# A nanobody against barrier-to-autointegration factor

The nanobody covered a largely helical surface of barrier-to-autointegration factor from Drosophila melanogaster, where aspartate and glutamate side chains lay among leucines, valines and a tryptophan. Every structure and binding outcome described here was a prediction, with no experimental measurement behind it.

Target sequence: MSGTSQKHRNFVAEPMGNKSVTELAGIGETLGGRLKDAGFDMAYTVLGQYLVLKKDEELFKDWMKEVCHASSKQASDCYNCLNDWCEEFL

Starting nanobody: EVQLVESGGGVVQPGGSLRLSCAASGFTFSDALMYWYRQAAGIERELIARIFPNGNGYYVDSVKGRFTISRDNSENTMYLQMNSLRAEDTGLYYCAAYVVDLGRLSAGKYWGQGTLVTVSS

This is the structural model for those sequences.
């Protein structure tokens, strides 16, 4: 409903399949590389962590800051992207 | 309660080696992001290495190629193998863990007491 990036809208428009982690809103090549190093190379692996953290916004954002040094905005964009995707498909 | 206990520090000559250990308890070790920090006299603690649950390690440039971080999930223990030690490596070495408590929906970083490494010429 709120203003969102084109990357966000593209991601939530369809099932995620085998999309790379870098297709999530807020995750570019730099954060994507750090997430891949940590074992999170697919969008669905980051969804998995989001679910393990019980969709808790502050826990997920804290985890992103800790694991890949995401900024507050990058973490928030990723959370909102996963949250909206889950509202549509999960 | 989260507990982290470092060991293996000591006095070593330049060029020598030491292996530090961090025994962990009070959390699910295999899920945790683990770290080694060091603190030289008069300087803030600095991250030197971290290890993800999958076993992949990250190192700052000053120790890359000389130090190896590893973990043994069956022993709830993290290690730091330090080779080619230099005087500048002297300091107090701390183990740290990032721990999530799903029951409380909280997370925190916990610290050990440190183990002293002295590299003397």
């Amino acid at each position: 409903m709120s203003g969102t990036s084109q990357k966000h809208r593209n991601f939530v428009a369809e099932p995620m399949g085998n999309k790379s982690v870098t297709e999530l809103a807020g995750i570019g090549e730099t954060l994507g590389g750090r997430l891949k190093d940590a074992g999170f190379d697919m969008a669905y692996t980051v969804l998995g962590q989001y679910l393990v953290l019980k969709k808790d916004e502050e826990l997920f954002k804290d985890w992103m800051k800790e694991v890949c040094h995401a900024s507050s905005k990058q973490a928030s964009d990723c959370y909102n992207c996963l949250n909206d995707w889950c509202e549509e498909f999960l | 309660e989260v507990q982290l206990v470092e060991s293996g520090g000591g006095v070593v000559q330049p060029g020598g080696s030491l292996r530090l250990s961090c025994a962990a308890s009070g959390f699910t070790f295999s899920d945790a992001l683990m770290y080694w920090y060091r603190q030289a006299a008069g300087i803030e603690r600095e991250l030197i290495a971290r290890i993800f649950p999958n076993g992949n390690g990250y190192y700052v440039d000053s120790v890359k190629g000389r130090f190896t971080i590893s973990r043994d999930n069956s022993e709830n223990t993290m290690y730091l193998q330090m080779n080619s030690l230099r005087a500048e490596d002297t300091g107090l070495y701390y183990c740290a863990a990032y721990v999530v408590d799903l029951g409380r929906l909280s997370a925190g970083k916990y610290w050990g007491q440190g183990t002293l490494v002295t590299v003397s010429s």

Numbering runs sequentially along each chain and follows no antibody scheme.

At the start, the binder's CDR2 lay against target Asp37 and Ala38, while its Arg50 hydrogen-bonded to target His69 and the backbone of Glu66 and Val67. Binder Tyr35 and Lys109 also engaged target Glu66, and CDR3 extended across target Leu53, Asp56, Leu59, Asp62 and Trp63. Each design was made from the best one so far, the incumbent, and compared with it.

## CDR2 and its neighbouring loops

The first design carried F52W, and predicted affinity fell sharply. The binder's Phe52, in CDR2, had rested against target Asp37 and Ala38, but with tryptophan there the nanobody could not be placed reliably. The larger indole probably fitted poorly where a plain phenyl ring had lain.

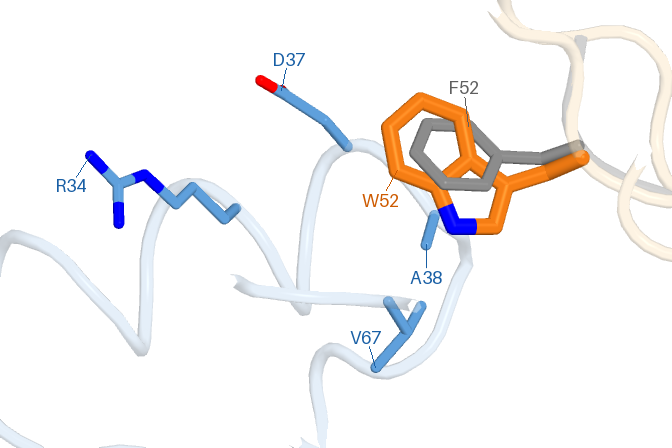
F52W is shown with the old side chain in gray, the new one in orange, and target Arg34, Asp37, Ala38 and Val67 in blue. Dashes in these pictures mark polar contacts in a single prediction; only those that persist from model to model count as bonds in the text.

L33N/N56H/L102D also brought a large fall in predicted affinity. In the binder, Leu33 of CDR1 had grazed target Glu66, Asn56 of CDR2 had hydrogen-bonded to the backbone of target Asp37, and Leu102 of CDR3 had leaned on target Leu53. A carboxylate would be an unsuitable partner for that leucine, although the new pose was uncertain and no swap was isolated.

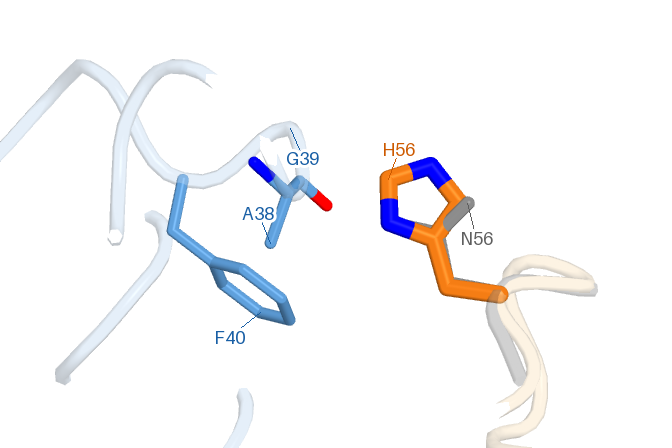
N56H appears near target Ala38, Gly39 and Phe40, with the incumbent laid onto the new pose.

With L105R, predicted affinity held about level. The binder's Leu105, in CDR3, had lain against target Asp56, and arginine turned that contact into a salt bridge. Binder Tyr58 also engaged target Asp37, but binder Phe52 drew away from it and binder Val100 left target Leu59. The gains and losses may have cancelled, and the starting design remained the incumbent.

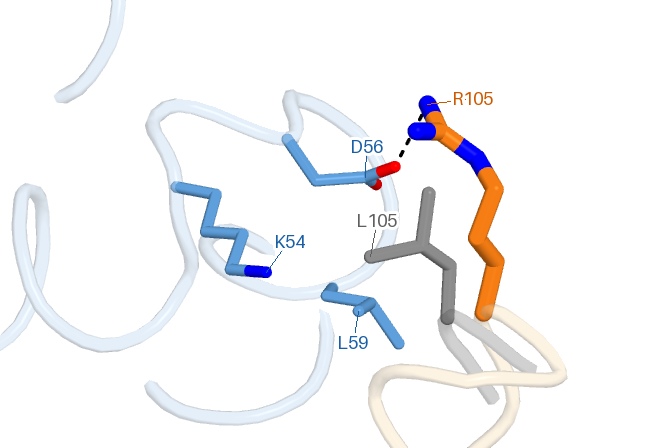
L105R is shown with target Lys54, Asp56 and Leu59.

With L102V/A107S, predicted affinity fell steeply. The binder's Leu102 had contacted target Leu53, while its Ala107 had sat at the fringe of target Leu59 and Asp62. One swap shortened a hydrophobic side chain and the other added a hydroxyl, but without a dependable pose the contacts could not show which mattered.

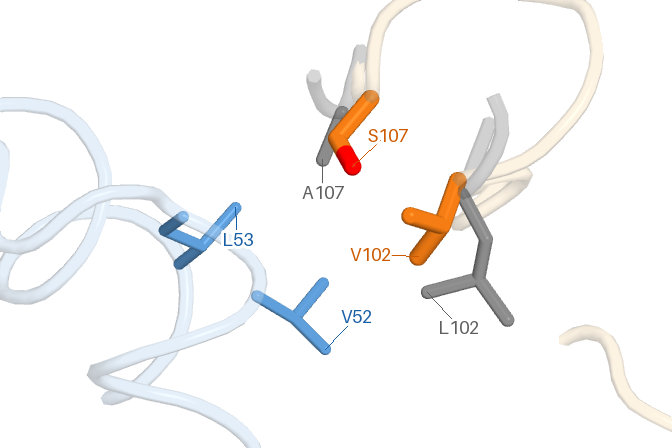
L102V/A107S is drawn with target Val52 and Leu53, the incumbent superposed on the new pose.

The next design, L33R/N54L, fell far below the incumbent in predicted affinity. It put a long cation where binder Leu33 had skimmed target Glu66, and removed the amide of binder Asn54, a residue that had hydrogen-bonded to the backbone of target Ala38. No trustworthy complex emerged, suggesting that positive charge near an acidic residue was not sufficient to hold the interface together.

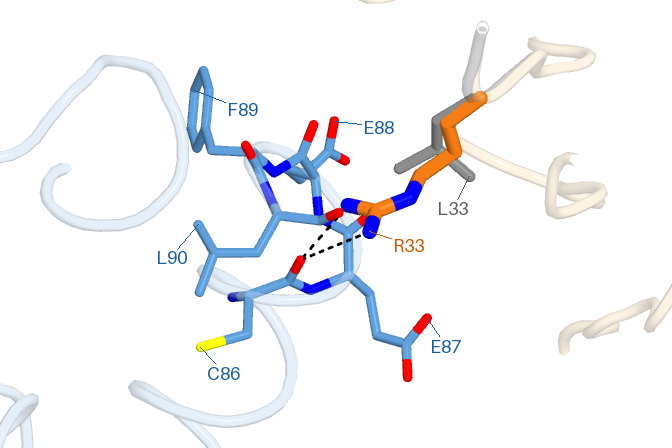
L33R is shown near target residues Cys86 to Leu90, with the incumbent overlaid on the new pose.

## CDR3 and the helical face

For V100I/G103E/L105R, predicted affinity rose, and this design became the incumbent. Binder Val100 had contacted target Leu59, whereas isoleucine, one carbon larger, reached target Leu53 too. Binder Arg105 formed its salt bridge with target Asp56, and position 103 made no lasting contact as either glycine or glutamate. Because L105R alone had changed little, the fuller hydrophobic packing of Ile100 was a plausible source of the gain, though it was not tested separately.

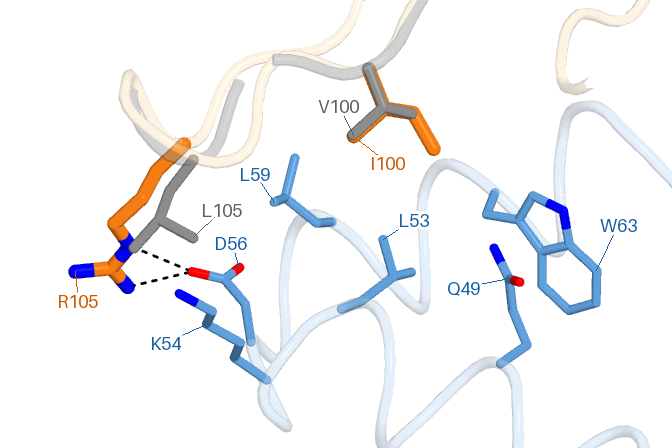
V100I and L105R are shown among target Gln49, Leu53, Lys54, Asp56, Leu59 and Trp63.

Y98H lowered predicted affinity. The binder's Tyr98 had spread across target Asp62, Trp63 and Glu66, hydrogen-bonding to Asp62 and to the backbone of Trp63. Histidine kept the bond to Asp62 and the packing against Glu66 but lost the rest. New contacts from binder Arg50, Ile100 and Arg105 apparently did not make up for the smaller ring's shorter reach.

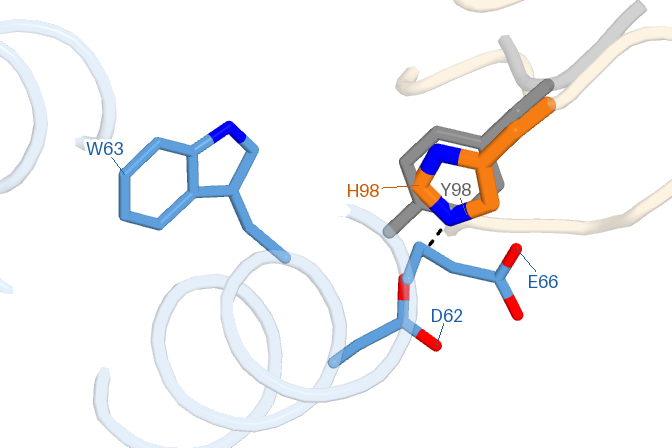
Y98H is seen against target Asp62, Trp63 and Glu66.

F52Y/I100V/R105P led to a large fall in predicted affinity. In the incumbent, binder Phe52 touched target Val67 as well as Asp37 and Ala38. The swaps added a hydroxyl to that ring, shortened the side chain spanning target Leu53 and Leu59, and replaced the partner of target Asp56 with a proline, which restricts the backbone. Any of these could have contributed, and the resulting pose was unreliable.

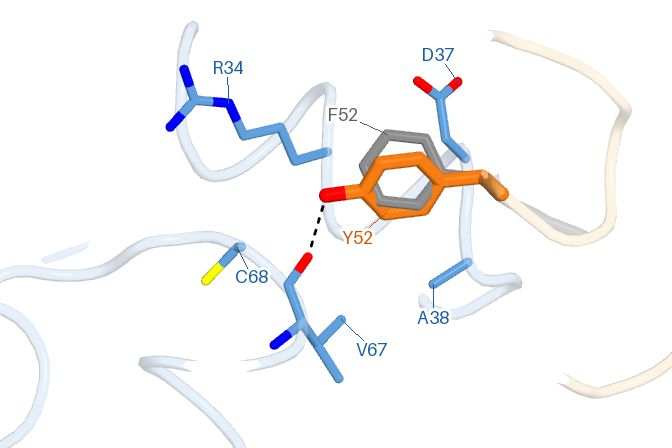
F52Y appears with target Arg34, Asp37, Ala38, Val67 and Cys68, the incumbent laid onto the new pose.

With F52I/R105I, predicted affinity again dropped a long way. The binder gave up its flat ring against target Asp37, Ala38 and Val67 along with its salt bridge to target Asp56, and no clear binding mode remained. Since leucine and arginine had performed alike at binder position 105, the loss of Phe52 was the likelier cause.

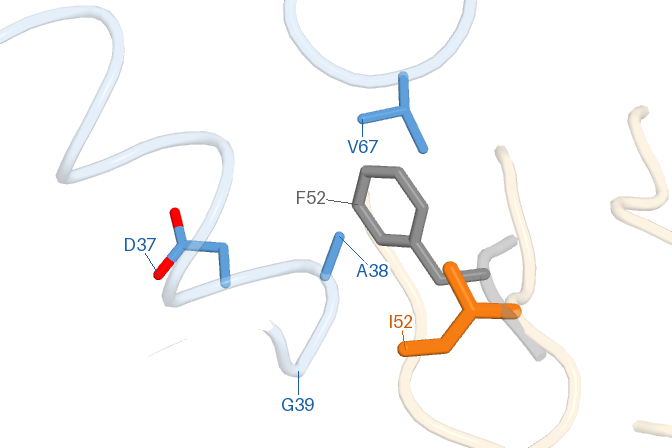
F52I is shown beside target Asp37, Ala38, Gly39 and Val67.

N54T/Y98K/L102F sent predicted affinity sharply down. Binder Asn54 had only brushed target residues 37 to 39 in this incumbent, but binder Tyr98 had covered the helix around target Trp63, and binder Leu102 had met target Leu53. A flexible lysine would hardly reproduce the tyrosine's broad face, although the poorly defined complex left the blame unassigned.

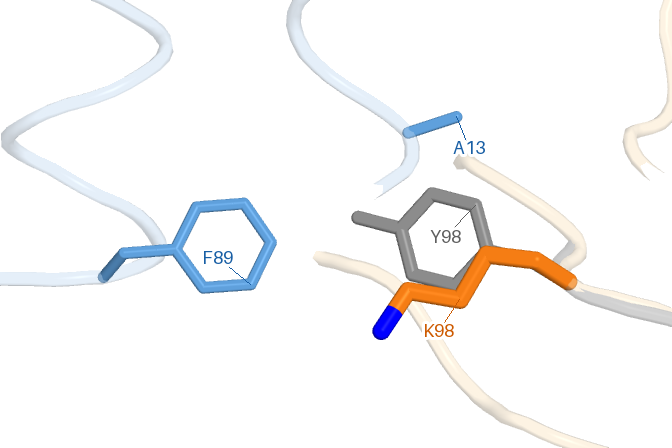
Y98K is drawn near target Ala13 and Phe89, with the incumbent superposed on the new pose.

## Around the target's Glu66 and Asp56

The design with Y35H/A107L showed a steep fall in predicted affinity. The binder's Tyr35, in CDR1, had hydrogen-bonded to target Glu66, and its Ala107 had lightly touched target Leu59 and Asp62. Histidine may have been too short for the first role, or leucine too bulky for the second. The model gave no firm placement from which to decide.

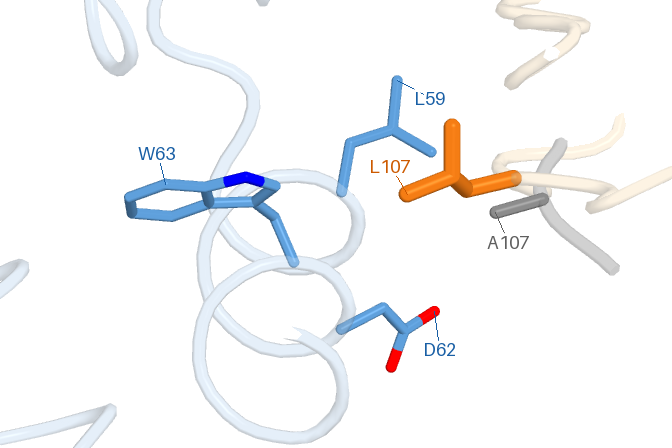
A107L is shown with target Leu59, Asp62 and Trp63.

R105V left predicted affinity essentially unchanged, and the incumbent kept its arginine. Valine exchanged the salt bridge for packing against target Asp56 and Leu59. Binder Ile100 lost its contact with that leucine, while binder Leu33, Tyr35 and Arg50 gained packing around target Glu66, Val67 and His69. The salt bridge thus seemed dispensable, perhaps because pairing charges also costs them some hydration.

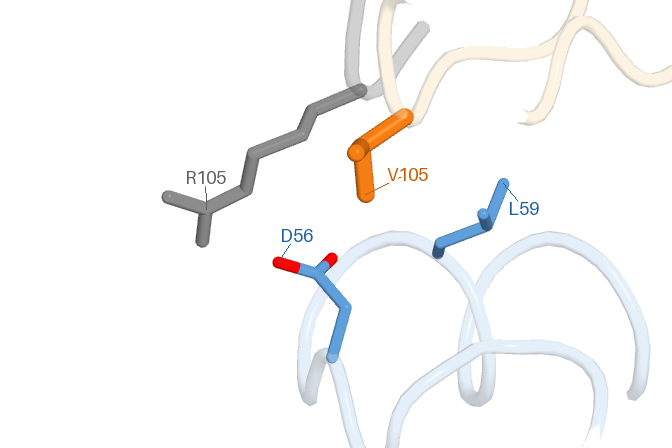
R105V is seen beside target Asp56 and Leu59.

For L33K/N54Y/I100H, predicted affinity fell heavily. Binder Leu33 and Asn54 had made only glancing contacts, near target Val67 and Ala38 respectively, whereas binder Ile100 had bridged target Leu53 and Leu59. Placing polar groups at the formerly aliphatic positions may have been costly, as may the added bulk at 54, but the new pose was too doubtful to interpret.

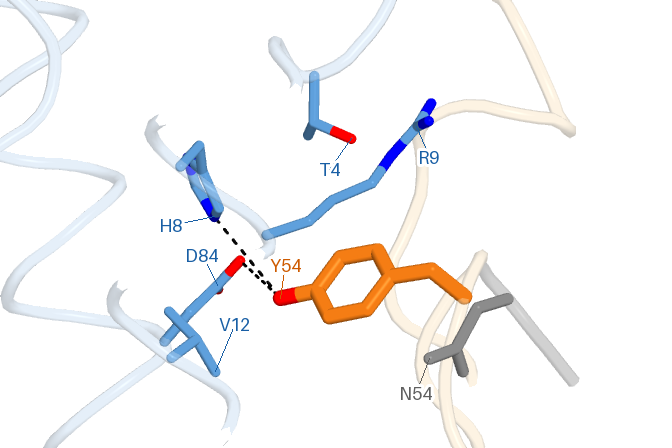
N54Y appears near target Thr4, His8, Arg9, Val12 and Asp84, with the incumbent overlaid on the new pose.

With I100V/R105M/S106Y, predicted affinity fell. Binder Val100 scarcely reached target Leu53 and Leu59, and binder Tyr98 lost its packing against target Trp63. The binder's Met105 lay against target Asp56 and Leu59 in place of the salt bridge, while its Tyr106 was as marginal to that leucine as serine had been. Given the tolerance already seen at 105, the thinner packing at 100 offered a reasonable, though unproven, explanation.

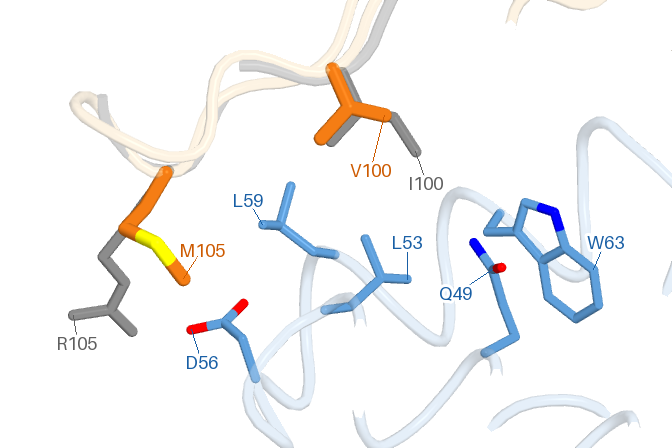
R105M and I100V are shown among target Gln49, Leu53, Asp56, Leu59 and Trp63.

F52L/N54F/I100Y lowered predicted affinity greatly. The binder lost the ring that had lain on target Asp37, Ala38 and Val67, and gained rings at position 54, near target Gly39, and at 100, where isoleucine had met target Leu53 and Leu59. Bulk may have been removed where it was useful and added where there was little room, but no convincing pose was available to separate these effects.

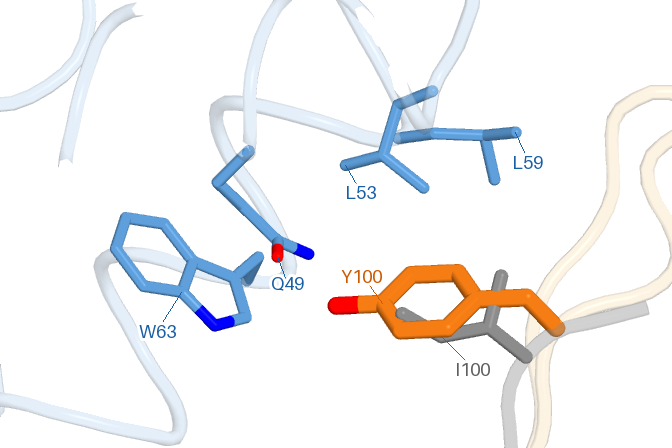
I100Y is drawn with target Gln49, Leu53, Leu59 and Trp63.

Y35R/N56K produced a large fall in predicted affinity. Binder Arg35 formed a salt bridge and a backbone hydrogen bond with target Glu66, the tyrosine's former partner. Binder Lys56 traded the asparagine's backbone hydrogen bond for packing and a salt bridge with target Asp37. Other contacts appeared too, but binder Arg50 lost its bond to the backbone of target Val67, and binder Tyr98 its packing on target Trp63. Matching charges seemed a poor substitute for well-placed neutral hydrogen bonds.

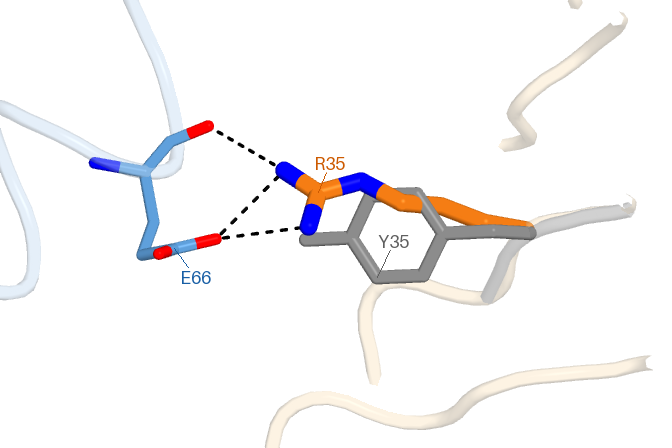
Y35R is shown with target Glu66.

## Beside the target's Val67 and Leu53

The swap L33I raised predicted affinity and was carried forward. Binder Leu33 had merely skirted target Glu66 and Val67, whereas isoleucine settled against Val67. Binder Ile100 also gained contact with target Trp63, although binder Arg50 lost its bond to the backbone of target Val67. As leucine and isoleucine are isomers, the gain probably came from shape, with a branch nearer the backbone fitting this spot better.

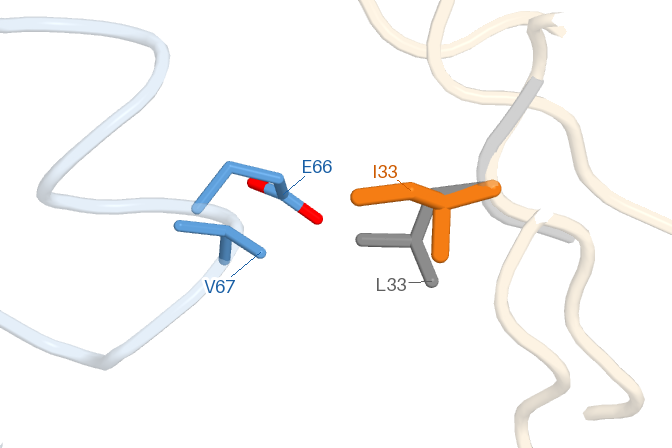
L33I is seen next to target Glu66 and Val67.

With Y58Q/L102V, predicted affinity rose, and this design became the incumbent. Binder Val102 kept the leucine's contact with target Leu53 and added Lys54. In CDR2, binder Gln58 lightly met target Asp37, where tyrosine had had no stable contact, and binder Arg50 regained its bond to the backbone of target Val67. Neither swap could be credited alone. The earlier fall with L102V/A107S may have reflected the serine or the different surrounding sequence.

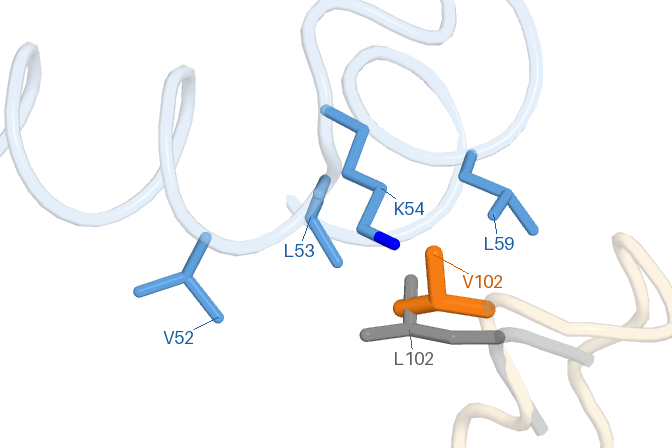
L102V is shown with target Val52, Leu53, Lys54 and Leu59.

N54R/V102L brought a fall in predicted affinity. Binder Asn54 had hydrogen-bonded to the backbone of target Asp37, whereas arginine only grazed target Gly39 and Thr45. Binder Leu102 kept target Leu53 but lost Lys54. Binder Asn56 and Gln58 gained contacts, while binder Ile33, Phe52 and Tyr98 each lost one. Either swap could have been responsible.

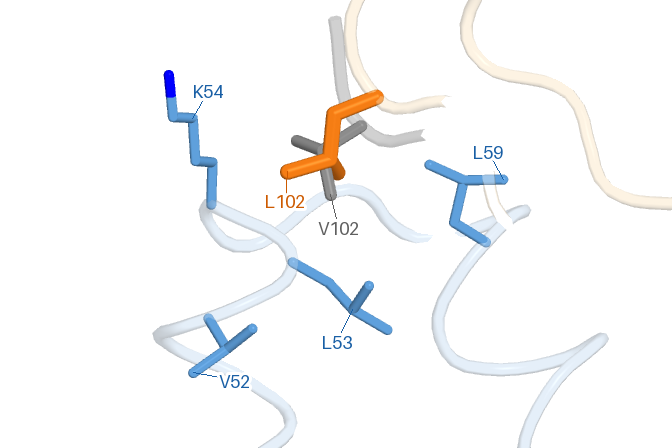
V102L appears beside target Val52, Leu53, Lys54 and Leu59.

## The interface as a whole

The best design overall carried L33I/Y58Q/V100I/L102V/G103E/L105R. Its predicted affinity stood far above that of the start, and its interface was modelled with confidence.

Final nanobody: EVQLVESGGGVVQPGGSLRLSCAASGFTFSDAIMYWYRQAAGIERELIARIFPNGNGQYVDSVKGRFTISRDNSENTMYLQMNSLRAEDTGLYYCAAYVIDVERRSAGKYWGQGTLVTVSS

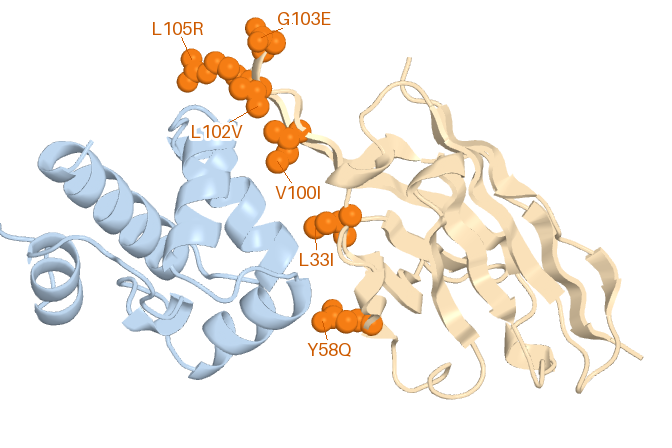
The final complex is shown with the target in pale blue, the binder in pale orange, and the side chains that differ from the start as orange spheres.

The predictions favored a binder built around two aromatic residues, Phe52 against target Asp37, Ala38 and Val67, and Tyr98 across target Asp62, Trp63 and Glu66. Every design that replaced either lost predicted affinity. Around them, beta-branched aliphatic side chains were favored: binder Ile33 on target Val67, binder Ile100 among target Leu53, Leu59 and Trp63, and binder Val102 on target Leu53 and Lys54, although only the first was tested alone.

The favored polar contacts came from binder Tyr35 to target Glu66 and from binder Asn54 and Asn56 to the backbone of target Asp37. Binder Arg50 and Lys109 also engaged target Glu66 but were never varied, and binder position 105 accepted leucine, arginine or valine about equally. The predictions argued against resizing the two central rings and, less directly, against polar groups at the aliphatic positions or cations in place of neutral hydrogen-bonding residues. On this partly acidic surface, they favored close fit over added charge.